# Nanobody design against the tRNA-binding domain of *Chlorobium limicola* methionine–tRNA ligase

Target sequence: DFLKVDLRVATVLGAEKVKKAGKLLKLQLKVGTEARQVLAGIAQFYSPEEMVGKQVVLVANLAERTIRGEISQGMILAVEGADGRLCVVEPVGDEINGQQIQ

Starting nanobody: QVQLVESGGGSVQAGGSLRLSCAASGSTSSIIVRGWFRQAPGKEREGVAALFTTSDYTYYANSVKGRFTVSLDNAKNTVYLQMNSLKPEDTALYYCAALALVITPGGRLKQEVYWGQGTQVTVSA

Predicted starting complex, target first:
Amino acid sequence: DFLKVDLRVATVLGAEKVKKAGKLLKLQLKVGTEARQVLAGIAQFYSPEEMVGKQVVLVANLAERTIRGEISQGMILAVEGADGRLCVVEPVGDEINGQQIQ
Amino acid sequence: QVQLVESGGGSVQAGGSLRLSCAASGSTSSIIVRGWFRQAPGKEREGVAALFTTSDYTYYANSVKGRFTVSLDNAKNTVYLQMNSLKPEDTALYYCAALALVITPGGRLKQEVYWGQGTQVTVSA
């Protein structure tokens, strides 16, 4: 059951750096008609500006966590690229916001 | 394709420790979750522990919290399960599992689950 994660396409509505946590971005995501806040350790590779508008993959069935005083309601997926940097997984094809990845 | 090979199982007395290893090979860059399941005779398979590749998020079954630790060595592409304070109830066949995110020929994302062959852990009273 924990390996059957609920993966959803989400759209980044807003992003900002987290004070005193230089590796974290705080993301406001739209998932279908819901909104979620998620913290992601991608600030070394992505600016807030380049994240806004992206479609990302959200792990939607994780318990809330508090990280550095901020609530995180899931996580977005990233992989390590060939050059060693993190690359956010971005849906392609006919996926749309809120869709579950089967 | 991902291949998973477990090792480290065996017999141990209650209170003892074992460390299981799971080496991954093949197209491992697509793996997003690695974890351990177990199945005792006559019981349903249950999740034991897991970690996400690019975060410090971990999961543990309530029955093993505080006793088991999952960790990842990226350089060796190997996930470990350190099992301490073992109990007879931990006796089971332990499987390594990996969840990968792959692209289908139609361009859609799909989840793929890969399993190892299992390694037996036996804890005697």
């Amino acid at each position: 059951d924990f390996l059957k994660v609920d993966l959803r396409v989400a759209t980044v509505l807003g992003a900002e750096k987290v004070k005193k946590a230089g590796k974290l971005l705080k993301l406001q995501l739209k998932v279908g008609t819901e909104a979620r806040q998620v913290l992601a350790g991608i600030a070394q590779f992505y600016s807030p500006e380049e994240m806004v508008g992206k479609q990302v993959v959200l792990v939607a069935n994780l318990a809330e966590r508090t990280i550095r005083g901020e609530i995180s309601q899931g996580m977005i997926l990233a992989v390590e690229g060939a050059d060693g940097r993190l690359c956010v997984v971005e849906p392609v094809g006919d996926e749309i916001n809120g869709q579950q990845i089967q | 394709q991902v291949q998973l090979v477990e090792s480290g199982g065996g017999s141990v007395q209650a209170g003892g420790s074992l460390r299981l290893s799971c080496a991954a090979s093949g197209s491992t860059s697509s793996i997003i979750v690695r974890g351990w399941f177990r199945q005792a005779p006559g019981k349903e398979r249950e999740g034991v522990a897991a970690l996400f590749t690019t975060s410090d998020y971990t999961y543990y079954a309530n029955s093993v919290k505080g006793r088991f630790t999952v960790s990842l060595d990226n350089a060796k592409n190997t996930v470990y399960l350190q099992m301490n304070s073992l109990k007879p109830e931990d006796t089971a066949l332990y499987y390594c599992a990996a969840l990968a995110l792959v692209i289908t020929p139609g361009g859609r994302l799909k989840q793929e689950v890969y399993w190892g062959q299992g390694t037996q852990v036996t804890v005697s009273a």

The site on the target combined an N-terminal stretch (Asp1 to Leu7), a largely hydrophobic surface (Val59, Leu62, Met75, Leu77 to Val79, Leu86) bordered by Arg65, and a C-terminal region running from Val89 to Gln102. The starting binder set CDR2 against the hydrophobic surface, while CDR3 reached both termini.

All structures and binding effects were predicted by computer, and none was measured. Numbering is sequential along each chain and follows no antibody scheme. Edits always refer to the binder, and each variant was compared with the parent sequence, the best design up to that point.

## 1. D56E/Q111N

Asp56 in CDR2 formed a salt bridge with target Arg65. Gln111 in CDR3 hydrogen-bonded to the target backbone at Val5 and Ile101 and lay against Leu7 and Gln102. Given D56E/Q111N, the binder was predicted to bind worse, and the parent sequence stayed. No reliable pose emerged. Both edits kept the functional group but changed its reach, which may have misaligned either polar contact.

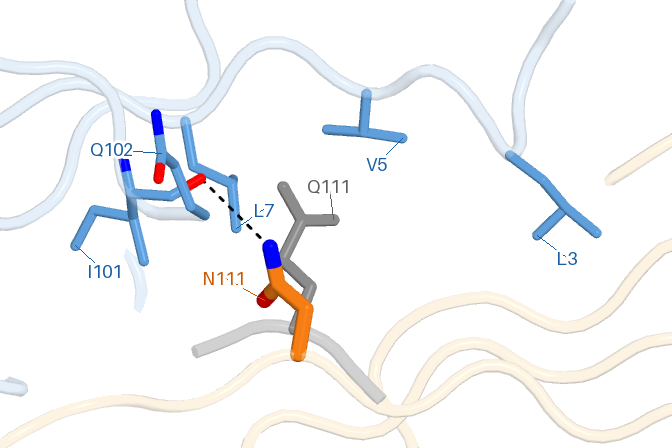
Q111N near target Val5, Leu7, Ile101 and Gln102, with the old side chain gray, the new one orange and target residues blue. Dashes in these pictures mark polar contacts in a single prediction; only those that persist from model to model count as bonds in the text.

## 2. T54M/Y57Q

In CDR2, Thr54 hydrogen-bonded to the backbone of target Ala78 and touched Val79 and Leu86, while Tyr57 rested on target Leu62 and Arg65. Grafting on T54M/Y57Q loosened the predicted grip, and both were dropped. The complex could not be modelled with confidence. Methionine may have been too long, or glutamine a poor substitute for a flat ring.

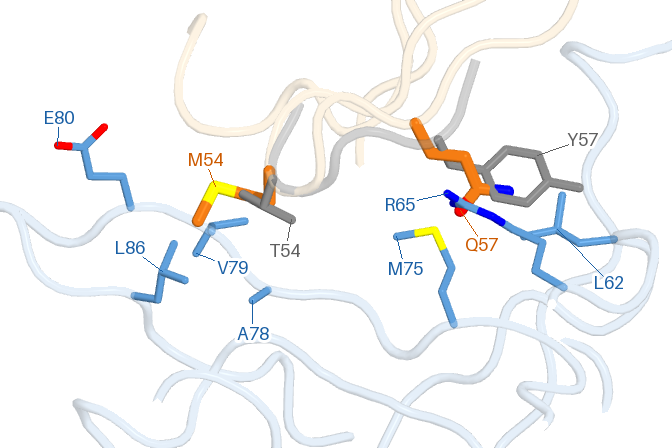
T54M/Y57Q laid onto the parent pose, near target Leu62, Arg65, Ala78, Val79 and Leu86.

## 3. S29I/K110G

Ser29 in CDR1 grazed target Val79, and Lys110 in CDR3 grazed target Ile101 and Gln102. The computed outcome of S29I/K110G was about flat for binding, so the parent sequence was kept. Both positions remained peripheral. Binder Leu101 gained contact with target Val89, but binder Arg108 lost its salt bridge to target Asp94 and binder Leu109 left target Pro91, changes that perhaps offset one another.

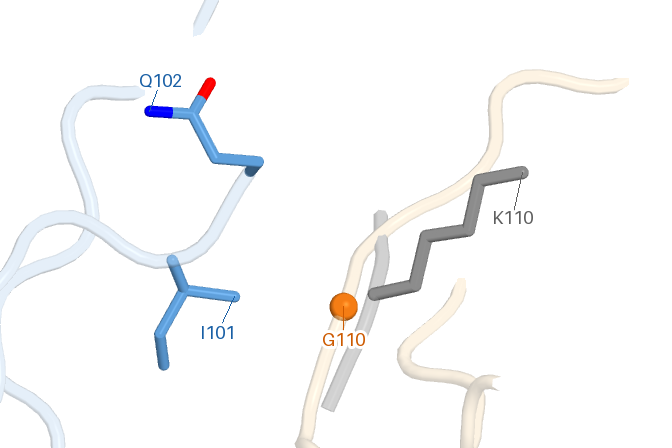
K110G beside target Ile101 and Gln102.

## 4. G107R/Q111R

Gly107 in CDR3 lightly touched target Val92, Gly93 and Glu95, and Gln111 bridged the target's termini. Carrying G107R/Q111R, the binder formed a stronger predicted interaction and became the parent sequence.

Arg111 kept the glutamine's contacts and added a hydrogen bond to the backbone of target Leu3. Arginine's long, donor-rich side chain suits a cluster of backbone carbonyls. However, Arg107 also made a main-chain hydrogen bond with target Gly93, and binder Trp115 settled against target Leu3, so neither edit could take sole credit.

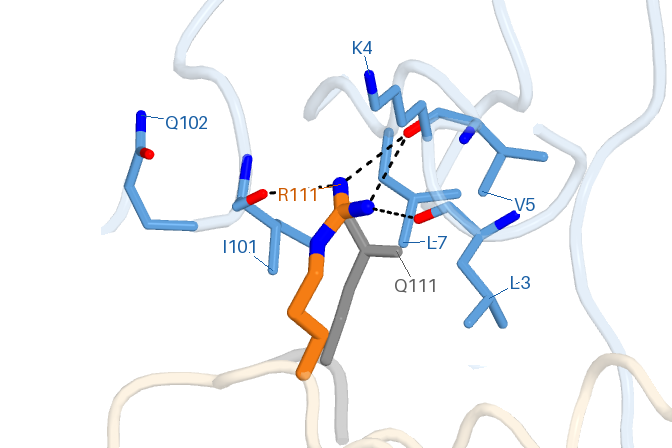
Q111R among target Leu3, Val5, Leu7, Ile101 and Gln102.

## 5. D56Q/Y57M/L101W/R111F

Asp56 and Tyr57 engaged target Arg65 and Leu62, Leu101 skimmed target Leu7, Leu77, Val89 and Ile101, and Arg111 bonded to the target backbone. For this variant, predicted binding deteriorated sharply, and it was discarded. It had no dependable pose, plausibly because it removed the salt-bridging charge and Arg111's donors while adding bulk at 101.

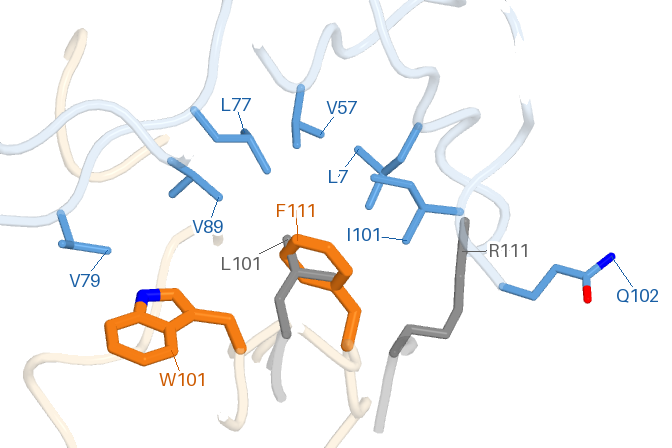
R111F/L101W near target Leu7, Leu77, Val89 and Ile101.

## 6. I103L/R111Q

Ile103 in CDR3 had no lasting target contact, whereas Arg111 bonded to the backbone of target Leu3, Val5 and Ile101. With I103L/R111Q, the binder was expected to bind worse, so the parent sequence stood. Leu103 stayed off the target. Gln111 gained contact with target Lys4 but lost the Leu3 hydrogen bond, suggesting that arginine's extra reach mattered.

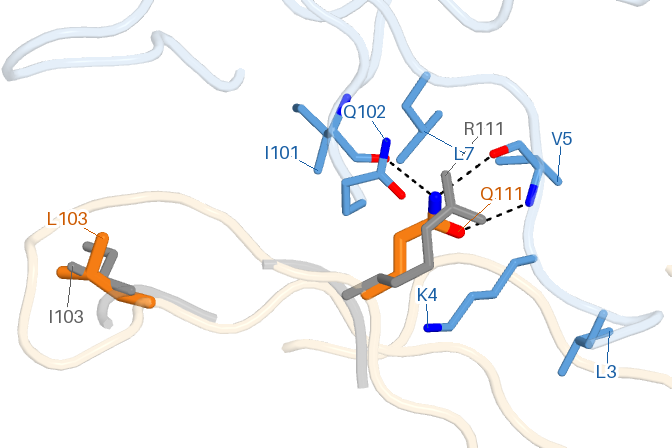
R111Q near target Leu3, Lys4, Val5 and Ile101.

## 7. A50S/Y59G/L101Y/L109F

Ala50 and Tyr59 both contacted target Phe2. Leu101 sat loosely by target Leu7 and Leu77, and Leu109 lay on target Val89, Pro91 and Ile101. Adding these edits greatly weakened the modelled grip, and none was kept. Without a credible pose, the cause could only be inferred: less nonpolar cover for Phe2, or aromatic crowding in CDR3.

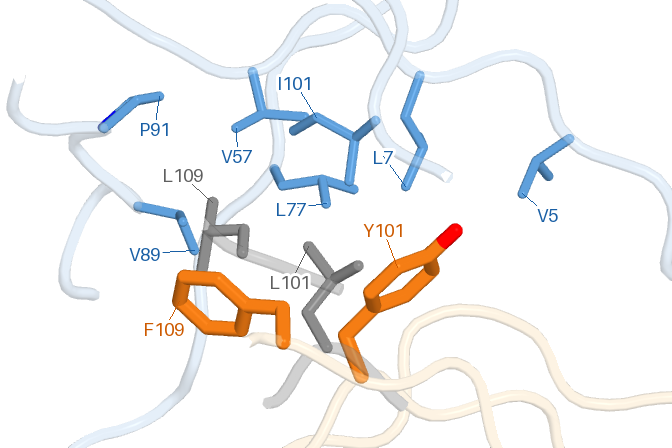
L109F/L101Y near target Leu7, Leu77, Val89, Pro91 and Ile101.

## 8. Y57M/R111G

Tyr57 leaned on target Leu62 and Arg65, and Arg111 linked the target's termini. The computed outcome of Y57M/R111G was strongly negative for binding, leaving the parent sequence in place. The binder's position became uncertain. Glycine could supply none of arginine's side-chain bonds, though losing the tyrosine ring may also have contributed.

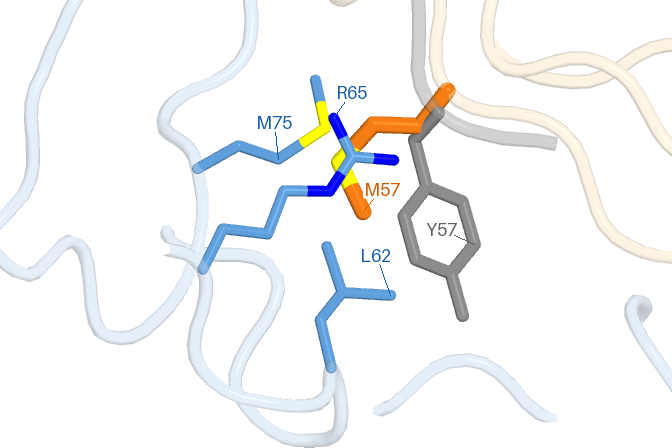
Y57M laid onto the parent pose, near target Leu62, Arg65 and Met75.

## 9. V33L/T54V/T104V/E112Q

Val33 in CDR1 touched target Phe2, and Thr54 bonded to the backbone of target Ala78 beside Val79 and Leu86. Thr104 and Glu112 made no persistent target contact. With these edits the predicted interaction was stronger, and the variant became the parent sequence.

Leu33 still met Phe2, and Val54 nestled against Ala78, Val79 and Leu86 without the hydrogen bond. Binder Phe52 shifted from target Leu62 to Leu77, binder Arg108 left target Glu95, and positions 104 and 112 stayed clear. Better nonpolar fit may have helped, but no edit was isolated.

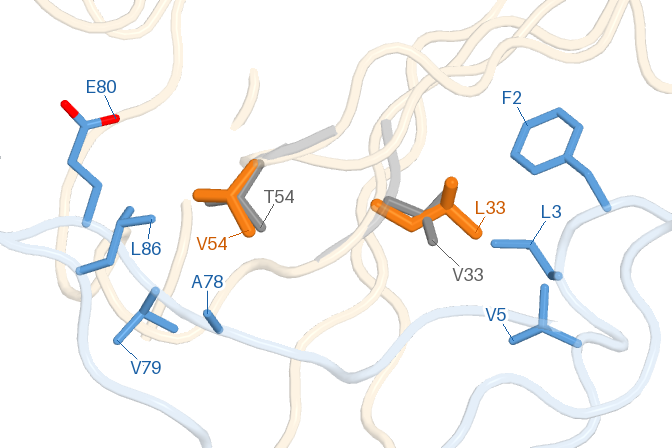
T54V/V33L near target Phe2, Leu3, Ala78, Val79 and Leu86.

## 10. G35L/L101M/R107Y/L109W

Gly35 brushed target Phe2, and Leu101 loosely met target Leu7, Leu77, Val89 and Ile101. Arg107 now rested on target Val92, and Leu109 on target Pro91 and Ile101. For this variant, modelled binding fell steeply, and the edits were dropped. No convincing pose was found, possibly because the added bulk at 35 or 109 did not fit.

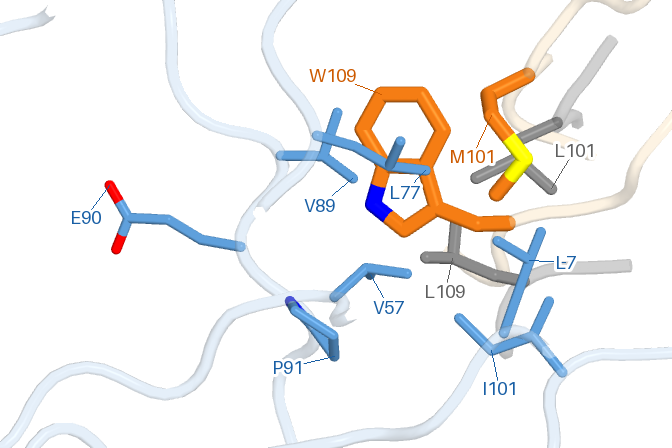
L109W/L101M near target Leu77, Val89, Pro91 and Ile101.

## 11. V54G/R111Q

Val54 covered target Ala78, Val79 and Leu86, and Arg111 reached the backbone of target Leu3, Val5 and Ile101. Given V54G/R111Q, the binder was predicted to bind less well, so the parent sequence remained. Gly54 only grazed Leu86, Gln111 again missed Leu3, and binder Asp56 lost its salt bridge to target Arg65. Removing the valine side chain may have unsettled CDR2.

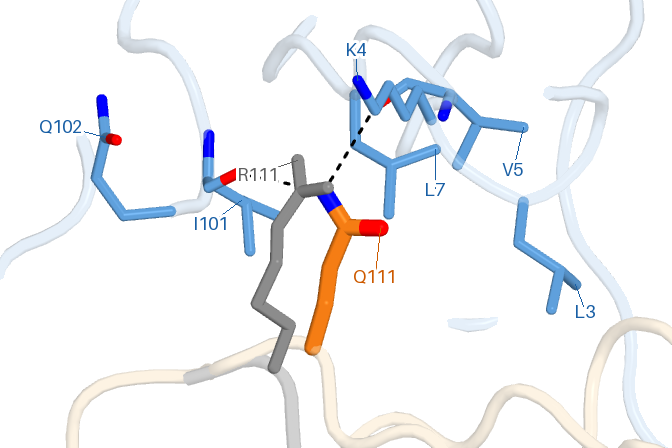
R111Q beside target Leu3, Val5, Ile101 and Gln102.

## 12. F52I/R111S

Phe52 in CDR2 lay across target Val59, Met75 and Leu77, while Arg111 held the target's termini. Grafting on F52I/R111S markedly loosened the predicted grip, and the variant was set aside. Its pose was unresolved. Isoleucine lacks the ring's breadth, and serine was probably too short to span the backbone groups.

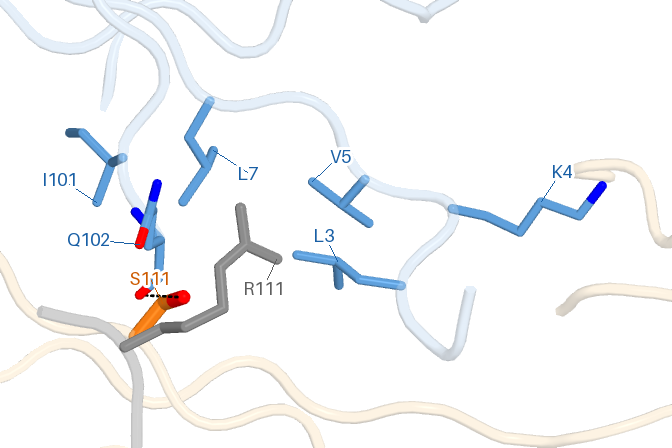
R111S near target Leu3, Val5, Leu7 and Ile101.

## 13. D56N/L99F

Asp56 paired with target Arg65, and Leu99 in CDR3 lightly touched target Leu3 and Val5. The computed outcome of D56N/L99F was negative for binding, and neither edit was retained.

Phe99 made firmer contact with Leu3, but Asn56 no longer held the target. Binder Leu33 also lost target Phe2, and framework Asn74 lost a hydrogen bond to target Glu80. Asparagine has nearly aspartate's shape, so the charge probably mattered, though Phe99 may also have displaced its neighbours.

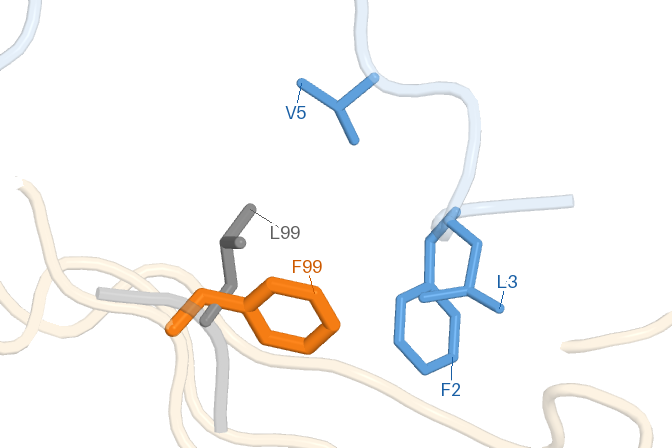
L99F beside target Phe2, Leu3 and Val5.

## 14. G35S/F52N/D56G/L109Y

Gly35 bordered target Phe2, Phe52 covered target Val59, Met75 and Leu77, Asp56 paired with target Arg65, and Leu109 met target Pro91 and Ile101. Carrying these edits, the binder formed a far weaker predicted interaction, and the parent sequence stayed. No trustworthy pose resulted, which fitted the combined loss of CDR2's central ring and its salt bridge.

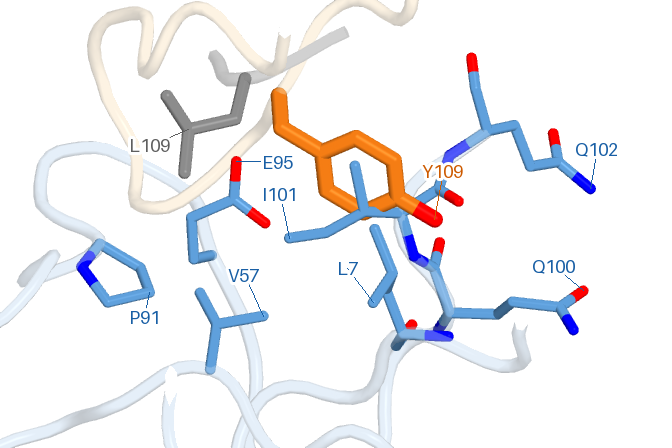
L109Y laid onto the parent pose, near target Pro91, Glu95 and Ile101.

## 15. F52I/R111W

Phe52 sat on the hydrophobic surface around target Met75, and Arg111 bonded to the target's terminal backbone. For F52I/R111W, predicted binding deteriorated greatly, and the variant was rejected. It could not be placed reliably. Rigid tryptophan was unlikely to reproduce arginine's hydrogen bonds, but F52I, shared with variant 12, could have explained both results.

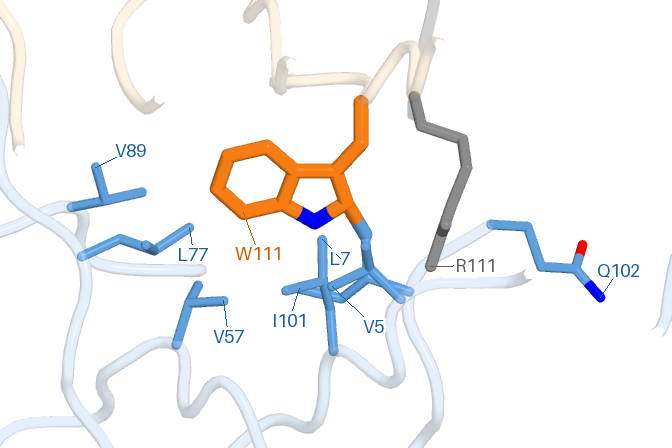
R111W near target Val5, Leu7, Ile101 and Gln102.

## 16. V54T/S55G/V102L/I103T

Val54 contacted target Ala78, Val79 and Leu86, and Ser55 touched target Met75. Binder Val102 and Ile103 had no stable target contact. With these edits, the binder was expected to bind about the same, so the parent sequence was kept.

Thr54 regained the Ala78 hydrogen bond but lost Val79, Gly55 only brushed Met75, and positions 102 and 103 remained free. Threonine and valine, alike in shape, both appeared acceptable at 54.

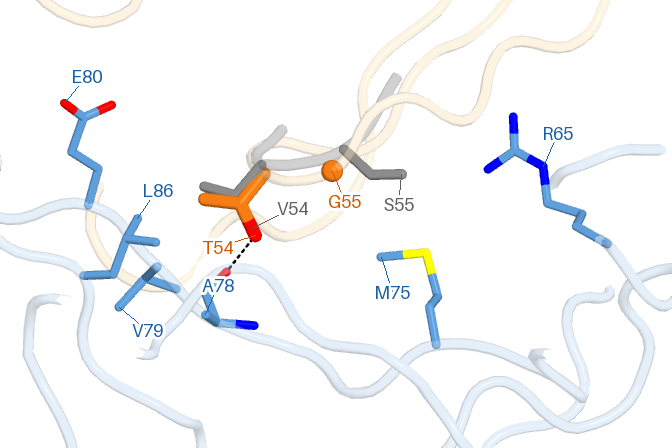
V54T/S55G near target Met75, Ala78, Val79 and Leu86.

## 17. R34M/S55G

Arg34 in CDR1 had no consistent target contact, and Ser55 lay against target Met75. Adding R34M/S55G improved the predicted grip, and this became the parent sequence. Met34 did not engage the target and Gly55 merely grazed Met75, so contacts did not explain the gain. An indirect effect on loop shape was possible.

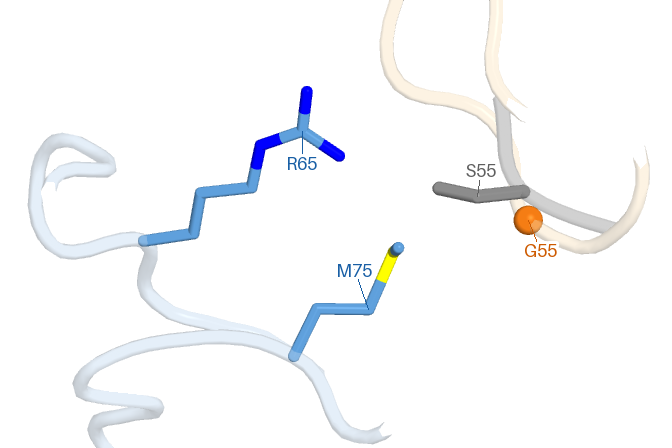
S55G near target Arg65 and Met75.

## 18. F52A/G55D

Phe52 spanned target Val59, Met75 and Leu77, with Gly55 just reaching Met75. The computed outcome of F52A/G55D was strongly negative for binding, and both were dropped. The pose was indeterminate. Alanine probably left the hydrophobic surface uncovered, while aspartate brought a charge to its edge.

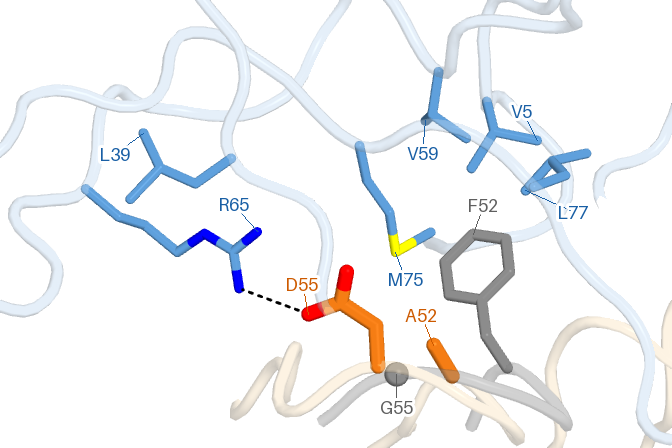
F52A/G55D near target Val59, Arg65, Met75 and Leu77.

## 19. L101K/R111G

Leu101 loosely faced target Leu7, Leu77, Val89 and Ile101. Arg111 made its side-chain bonds and a main-chain hydrogen bond with target Gln102. Carrying L101K/R111G, the binder formed a much weaker predicted interaction, and the parent sequence stood. No firm pose emerged, plausibly because lysine put a charge among nonpolar residues and glycine removed the bridge between the target's termini.

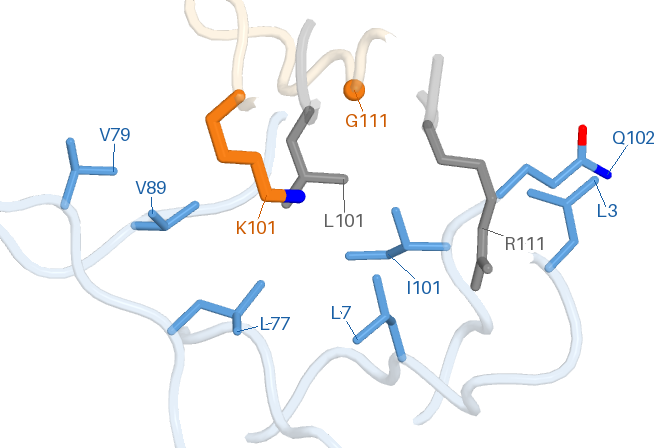
R111G/L101K near target Leu3, Leu7, Leu77, Val89 and Ile101.

## The resulting design

Variant 17 was the best overall: QVQLVESGGGSVQAGGSLRLSCAASGSTSSIILMGWFRQAPGKEREGVAALFTVGDYTYYANSVKGRFTVSLDNAKNTVYLQMNSLKPEDTALYYCAALALVIVPGRRLKRQVYWGQGTQVTVSA

It carried V33L/R34M/T54V/S55G/T104V/G107R/Q111R/E112Q and was predicted to bind far better than the starting nanobody, although confidence in its interface was only moderate.

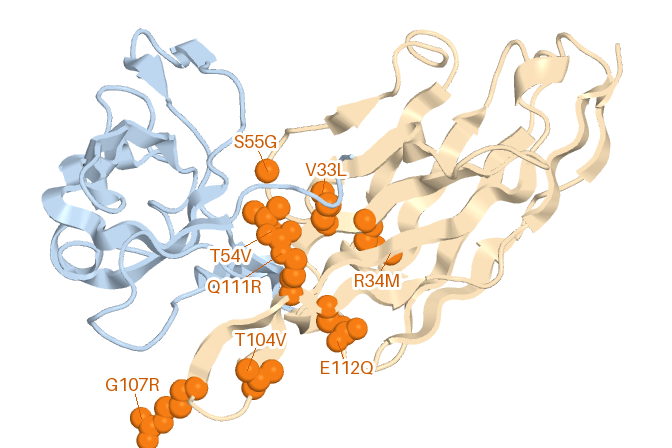
The final complex, with the target pale blue, the binder pale orange and side chains that differ from the start as orange spheres.

## What the target wants from a binder

Edits were always combined, so these preferences were inferred from recurring patterns. The predictions favored a long hydrogen-bond donor at binder position 111, with arginine reaching the backbone of target Leu3, Val5 and Ile101. Glutamine kept part of that network, while variants with shorter or aromatic residues there had no reliable pose.

In CDR2, they favored the Phe52 ring over target Val59, Met75 and Leu77, a small branched residue at 54 by target Ala78 and Leu86, Asp56 opposite target Arg65, and Tyr57 on target Leu62. Target Phe2 and Leu3 were covered by nonpolar and aromatic binder residues: Leu33, Phe37, Ala50, Tyr59, Val113 and Trp115. In CDR3, leucine was preferred at 101 and at 109, the latter against target Pro91 and Ile101.

The predictions argued against shrinking Phe52, replacing Asp56 or Tyr57, stripping the side chain from 54 or 111, placing aromatics at 101 or 109, and adding charge at 101. Binder positions 29, 102 to 104, 110 and 112 appeared more tolerant.